Q: This site on a DUF3303 domain-containing protein from the TACK group mixes greasy side chains with acidic and basic ones, across helices, loops and a strand. How does a binder cover the first kind without stranding the charges? I have a 92-residue minibinder to start from.

Target: MRYVLITKPYGDPSRDEVVKAMGIAKRIVENPESAVPNAKLLFAYAGKAKPEFYTAWEASDPEGLAEEFLKFTPLGFHTELLPVESLDEWLARFI

Starting binder: SLLTIEQLVEKAKEYLEENPIPADSISVAALMDKVLHGQRRDLKSKGEYEPPTLEEIDNGNYLGLTKKQFKELKKAFRKVVKERKAELAKEQ

Modelled complex:
């Protein structure tokens, strides 16, 4: 199953908190299998205007995936987990 | 911490009652995120908040919670979710 995780500021994180959140994001991008065990990183993008980022994963355990992203919570970031499919898959259901 | 684990659990139950969520969509991590943001806000309002280090985050020792308390909180929230899903199943 595929999931998109949206991680964005919540409660006005300080610059120090943002820098630490970027450190966690760096671990995810550089060593995704170590950072999030039992999940495969599909893509990672950052917003250019705000310290927001979007990761997509192939995972069988969405709760375990979401739990790994609780590391952002004390830094003033909220993470939402969205079940997703490719646009091609979505369109195929309506043909 | 400002709130006990029991009080944090009660906040999680209140959230679930106020926000109808389908049983297959209820998440322990989502509840913990909601409640822990409240804890961060409360610590900041009292001047007691300090951003954790990455090591503290990795060890689950932040927001006024020890590593042991953080594990206890996760376990308590798993129970809350399990009980809520059971309640919803009975309503069908």
């Amino acid at each position: 199953m595929r999931y998109v995780l949206i991680t964005k500021p919540y409660g006005d994180p300080s610059r120090d908190e943002v820098v630490k959140a970027m450190g966690i994001a760096k671990r995810i991008v550089e060593n995704p299998e170590s950072a999030v065990p039992n999940a495969k990183l599909l893509f990672a993008y950052a917003g250019k205007a705000k310290p927001e980022f979007y990761t997509a994963w192939e995972a069988s355990d969405p709760e375990g995936l979401a739990e790994e992203f609780l590391k952002f919570t004390p830094l003033g970031f909220h993470t939402e987990l969205l079940p997703v499919e490719s646009l091609d898959e979505w369109l195929a259901r309506f043909i | 911490s400002l709130l006990t684990i029991e009080q944090l659990v009660e906040k999680a139950k209140e959230y679930l009652e106020e926000n109808p969520i389908p049983a297959d969509s209820i998440s322990v991590a989502a509840l913990m995120d909601k409640v822990l943001h409240g804890q961060r806000r409360d610590l900041k309002s009292k001047g007691e908040y300090e951003p954790p280090t990455l090591e503290e985050i990795d060890n689950g020792n932040y927001l006024g919670l020890t590593k042991k308390q953080f594990k206890e909180l996760k376990k308590a929230f798993r129970k809350v979710v399990k009980e809520r899903k059971a309640e919803l199943a009975k309503e069908q």

A: Each candidate takes on that problem with a single replacement in the binder and is compared with the best design so far. All structures and binding changes here are computed predictions, not lab measurements.

Q: Is I57F expected to be bad news for binding?

A: Yes, predicted binding suffers badly. In the binder's third helix, I57 rests against the target's K71, P74 and L75. Phenylalanine keeps K71 and reaches I24 but leaves the other two, while the binder's L54 loses the target's K20 and I24. The rigid ring probably fits poorly here, and I57 stays.

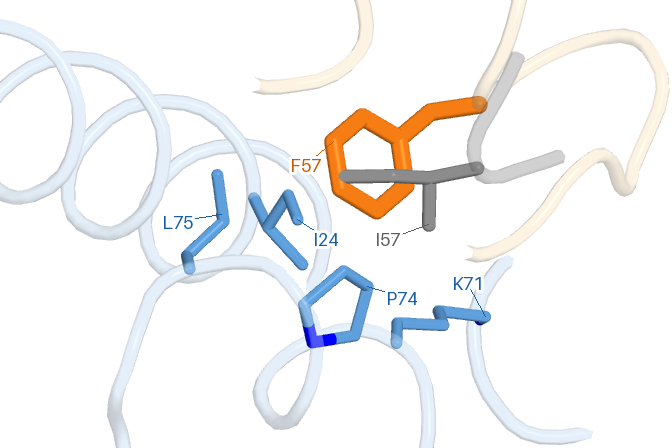
I57F beside the target's I24, K71, P74 and L75, with the old side chain gray, the new one orange and target residues blue. These views use one predicted model apiece and draw its polar contacts as dashes; only those that persist from model to model count as bonds in the text.

Q: What does R40Y do to the modelled interaction?

A: It tightens it. In the binder's second helix, R40 forms a salt bridge with the target's E17, hydrogen-bonds to the G11 backbone and touches P74 and G76. Tyrosine keeps those last two, adds Y10 and L75, and both lies against E17 and hydrogen-bonds to it. The binder's K44 picks up a salt bridge to E17. The ring seems to cover more nonpolar surface while leaving the acid well partnered. R40Y is carried forward.

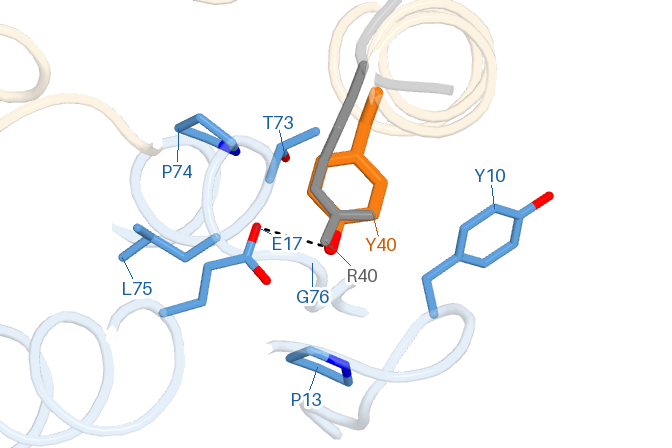
R40Y with the target's Y10, E17, P74, L75 and G76.

Q: Choose a label for the predicted effect of D58E: beneficial, detrimental or neutral.

A: Strongly detrimental. From the third helix, D58 forms salt bridges with both R27 and K71 of the target. Glutamate has the same charge but holds only K71. Its extra carbon probably carries the acid beyond the spot where it can serve both, so D58 remains.

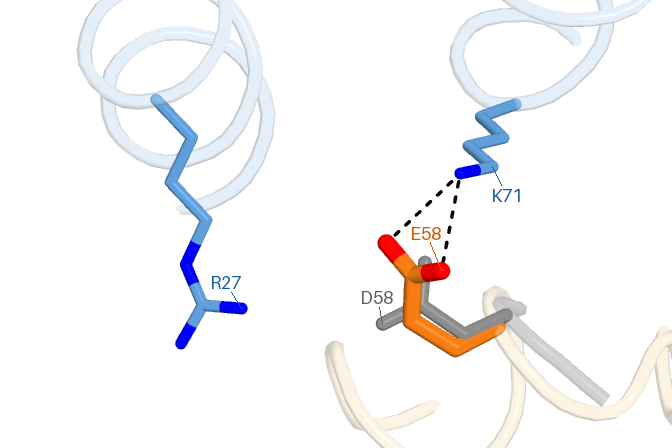
D58E with the target's R27 and K71.

Q: Does L63V spell trouble in the predictions?

A: Yes, binding is expected to weaken. The binder's L63 lies in a loop against the target's P74. Valine touches both P74 and T73, and the binder's Y62 gains contacts, though its P51 leaves the target's D16. The contacts don't readily explain the decline. Leucine is kept.

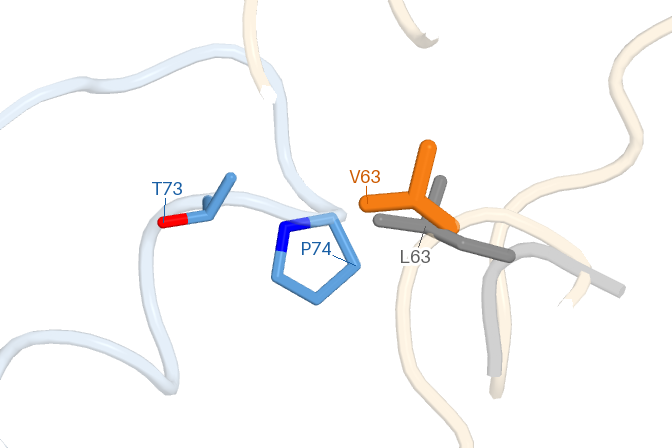
L63V beside the target's T73 and P74.

Q: Say what D33N does to the computed interaction.

A: Nothing notable; it holds. On the second helix, D33 hydrogen-bonds to the target's T73 and the backbone of T79, and touches H78. Asparagine gives up the H78 contact but keeps both bonds, suggesting that a small polar group matters more than the charge. With no gain, D33 stays.

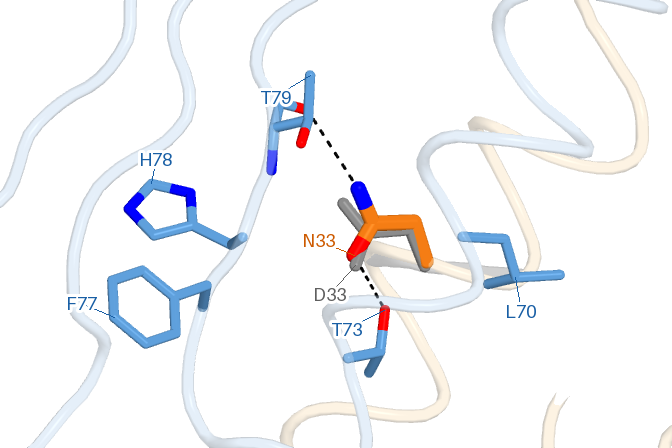
D33N with the target's T73, H78 and T79.

Q: Which label do the predictions give Y49P?

A: Detrimental. The binder's loop residue Y49 leans on the target's E17 and hydrogen-bonds to the backbone of P74. Proline has neither the reach nor the hydroxyl, and makes no lasting contact with the target. That lost link probably accounts for the drop, and tyrosine is retained.

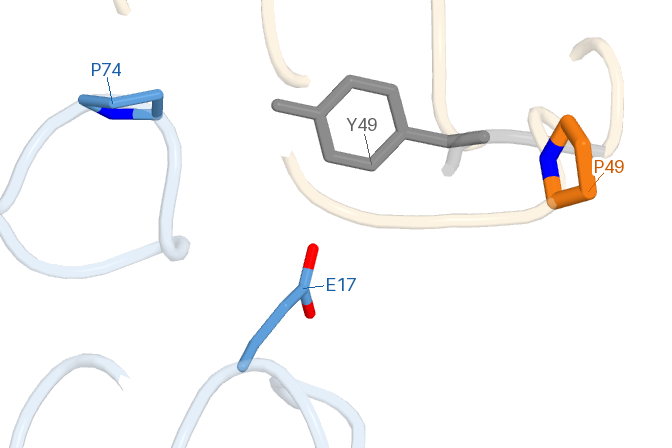
Y49P near the target's E17 and P74.

Q: Should I expect bad news from F70K?

A: Yes, modelled binding falls. F70, in the binder's fourth helix, only grazes the target's L70. Lysine forms a salt bridge with the target's E67, but an exposed ion pair often earns little in competition with water. Phenylalanine may also support the binder's own packing, and it stays.

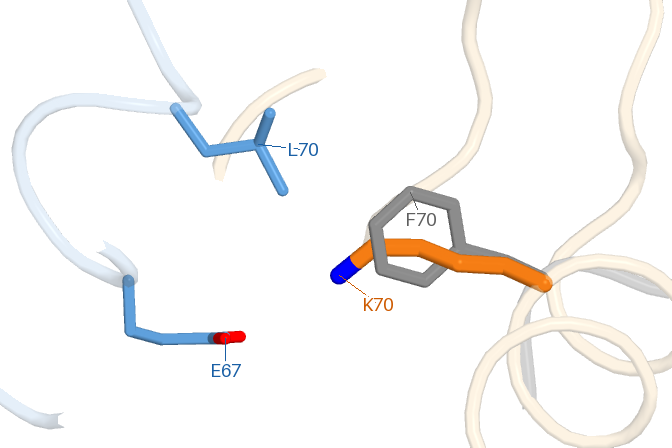
F70K near the target's E67 and L70.

Q: How does the predicted interaction respond to D58K?

A: It loosens sharply. Lysine loses aspartate's salt bridges to the target's R27 and K71 and finds no stable partner. The binder's Y40 also loses its hold on the target's E17 and L75. A positive charge facing two others is probably repelled, and the replacement is dropped.

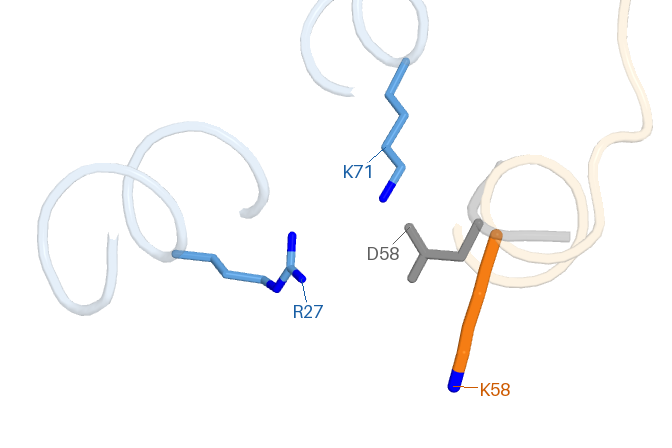
D58K with the target's R27 and K71.

Q: Is Y62K predicted to be beneficial, detrimental or neutral?

A: Detrimental. The binder's loop residue Y62 sits against the target's P74. Lysine turns instead to K71 and E68, forming a salt bridge with the latter. Meanwhile the binder's V28 and Y40 lose hydrogen bonds to the target's E63 and E17, and its M32 leaves the target's L70. The new ion pair apparently cannot pay for these losses, so Y62 remains.

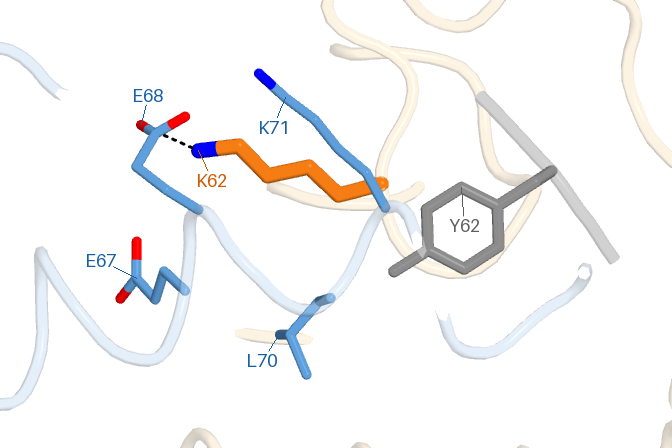
Y62K with the target's E67, E68, L70 and K71, the old binder laid onto the new pose.

Q: Would Y40K be bad news for computed binding?

A: Yes, it suffers. Lysine makes a salt bridge with the target's E17 and a hydrogen bond to the P74 backbone, but surrenders the ring's broad packing across Y10, E17 and P74 to G76. The binder's K44 also loses its bridge to E17. Both arginine and lysine trail tyrosine here, which suggests that covering this surface is worth more than a charge. Y40 stays.

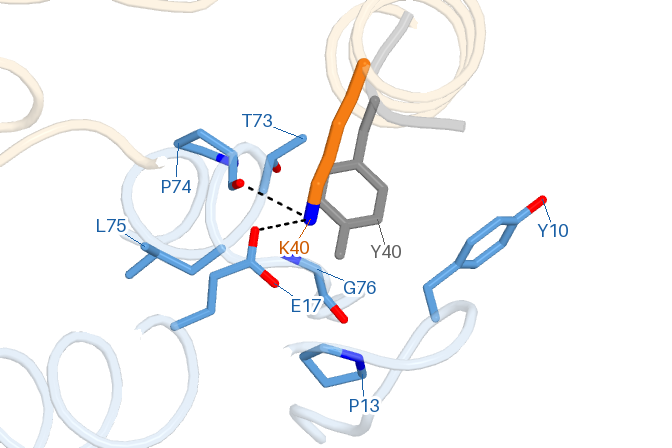
Y40K with the target's Y10, E17, P74, L75 and G76.

Q: Tell me what M32I does to the modelled interaction.

A: It loosens it greatly. Both side chains reach from the second helix to the target's L70, so that contact alone doesn't explain the result. With isoleucine, however, the binder's Y40 loses the target's E17 and L75. Branching close to the backbone may shift how this helix sits, and methionine is kept.

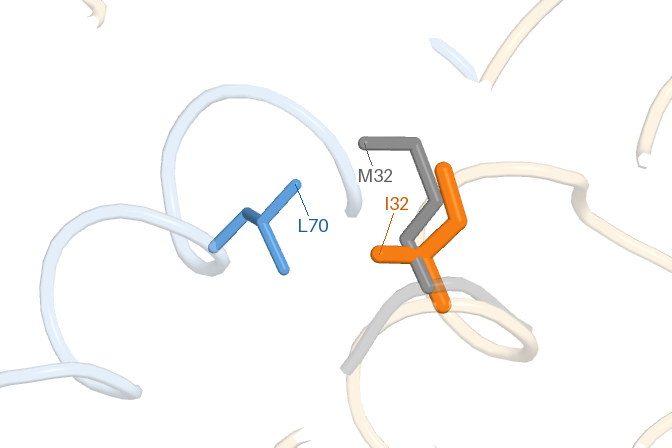
M32I beside the target's L70.

Q: Pick a label for A29V, going by the predictions.

A: Neutral. Early in the second helix, A29 hydrogen-bonds through its backbone to the target's E63 and nestles against A66 and E67. Valine keeps all that and adds L70, while the binder's D33 loses its bond to the target's T79 backbone. Gain and loss may cancel, and alanine stays.

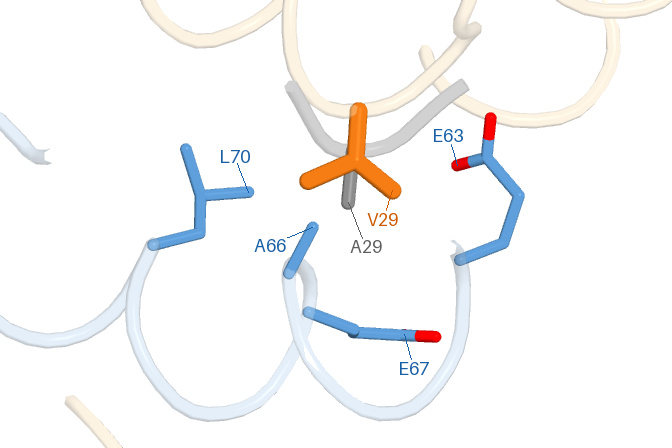
A29V with the target's E63, A66, E67 and L70.

Q: Is L63W bad news for predicted binding?

A: Yes, very bad. Like valine, tryptophan adds the target's T73 to leucine's contact with P74. But the binder's P51 loses both its contact with the target's D16 and its backbone hydrogen bond to K20. Since a smaller and a larger side chain both do worse, leucine's shape may be what seats this loop properly. It remains.

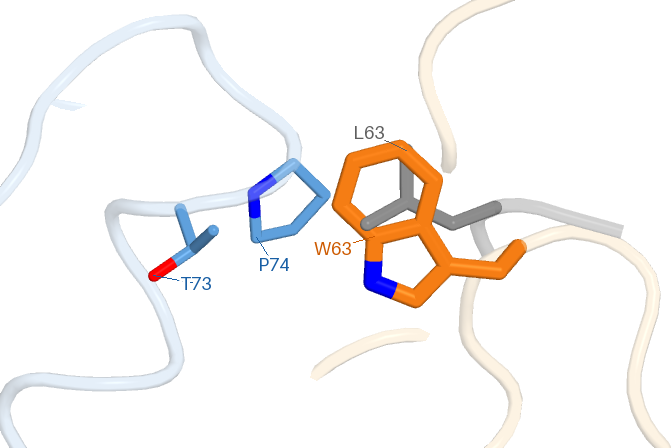
L63W beside the target's T73 and P74.

Q: What is I57M expected to do to the interaction?

A: Loosen it. In the best design so far, I57 touches the target's I24, K71, P74 and L75, and methionine touches the same residues, so the contacts offer no clear reason. Taken with phenylalanine, this suggests a preference for a compact, branched shape. Isoleucine stays.

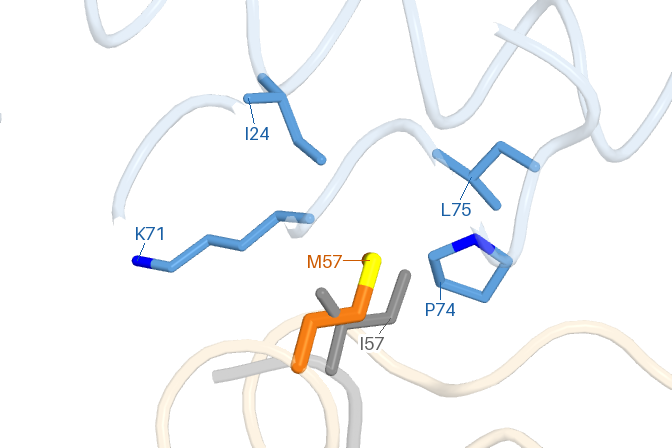
I57M among the target's I24, K71, P74 and L75.

Q: How would you label the computed effect of A30M?

A: Beneficial. On the second helix, A30 hardly reaches the target's A66. Methionine lies against it and extends to T79 and L81 on the target's strand. Its long, flexible side chain probably buries nonpolar surface that alanine leaves uncovered. A30M joins R40Y in the best design so far.

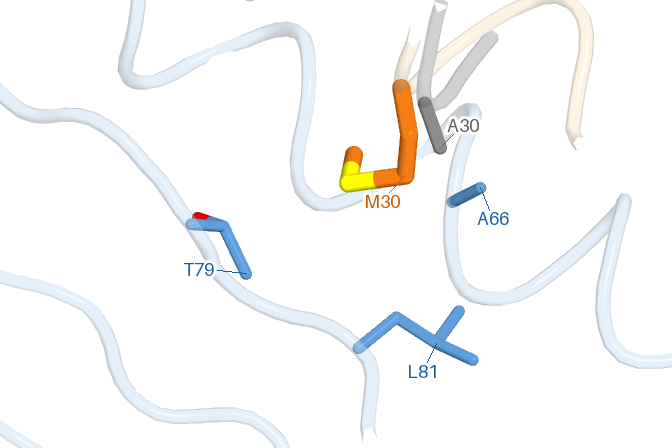
A30M with the target's A66, T79 and L81.

Q: Do the predictions make D58A bad news?

A: Yes, they point to weaker binding. Alanine forfeits the salt bridges to the target's R27 and K71 and offers no contact in return, and the binder's I57 slips off the target's I24. Removing the acid, lengthening it and reversing its charge all hurt, so aspartate's charge and reach both seem to matter. D58 is retained.

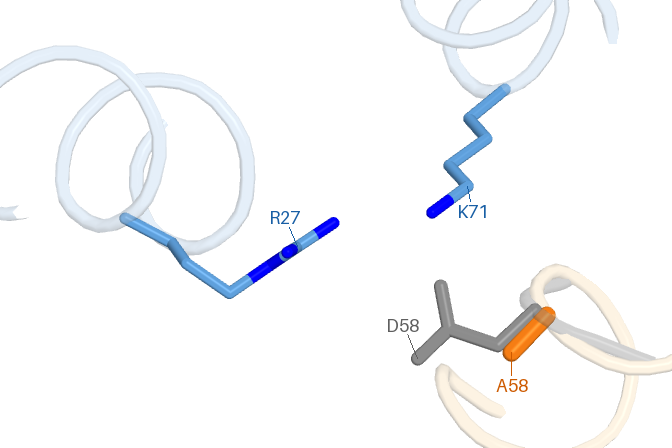
D58A with the target's R27 and K71.

Q: Say what H37Q does to the predicted interaction.

A: It tightens it. From the second helix, histidine and glutamine both rest on the target's Y10 and H78, and the binder's K34 actually loses a salt bridge to the target's E80. The contacts leave the gain unexplained, although glutamine's flexibility might allow an easier fit. H37Q is carried forward.

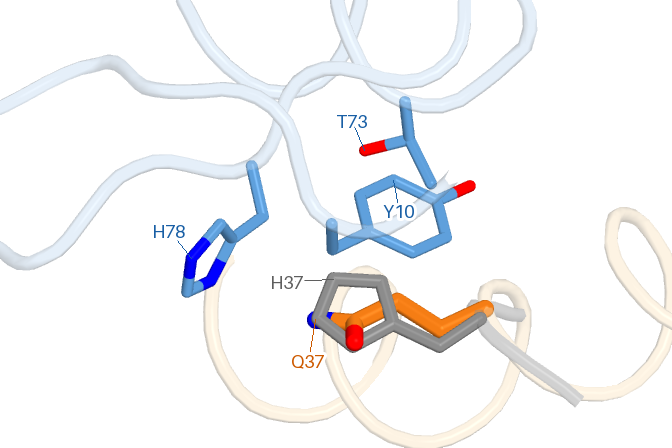
H37Q with the target's Y10, T73 and H78.

Q: In the model, is D33H beneficial, detrimental or neutral?

A: Detrimental. Histidine keeps aspartate's hydrogen bond to the target's T73 and its contact with H78. It also touches L70, T73 and T79 and bonds to the T79 backbone, but the binder's Q37 loses the target's H78. Since the smaller asparagine is tolerated, the ring may crowd this spot. D33 stays.

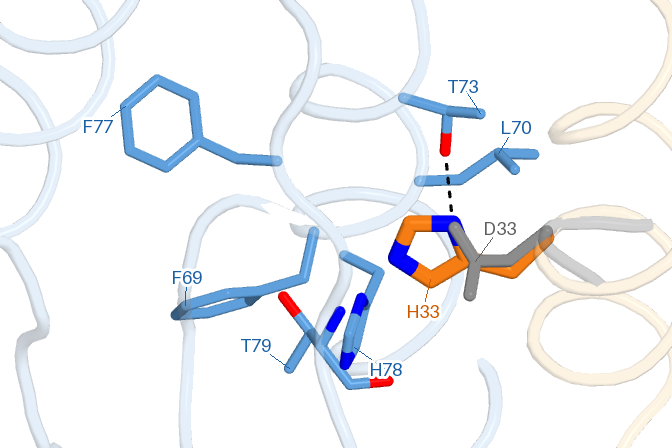
D33H with the target's L70, T73, H78 and T79.

Q: Which design comes out best overall?

A: The one carrying A30M, H37Q and R40Y, all on the second helix. It is predicted to bind far better than the starting design, and its interface is modelled with confidence.

Final binder: SLLTIEQLVEKAKEYLEENPIPADSISVAMLMDKVLQGQYRDLKSKGEYEPPTLEEIDNGNYLGLTKKQFKELKKAFRKVVKERKAELAKEQ

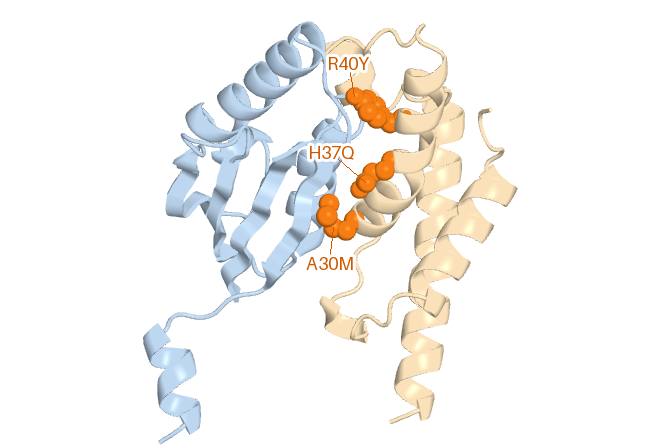
The whole final complex, with the target pale blue, the binder pale orange and the side chains that differ from the start as orange spheres.

Q: So what does this target want from a binder?

A: The predictions favor closely fitted cover around the target's P74 and L75, supplied by the binder's Y40, I57, Y62 and L63. The binder's Y40 and Y49 pair a ring with a hydrogen bond, to the target's E17 and P74 backbone respectively. A short acid at binder position 58 serves the target's R27 and K71 together.

Along the binder's second helix, they favor methionine at 30 for the target's A66, T79 and L81, and at 32 for its L70. Position 33 suits a small polar residue, 37 prefers glutamine to histidine, and 29 accepts alanine or valine.

They argue against lysine in place of the binder's aromatics at 40, 62 and 70, even when it gains a salt bridge, and against proline at 49. They also disfavor changing the acid at 58, reshaping the side chains at 32, 57 and 63, or putting a ring at 33, even where the replacement touches more of the target.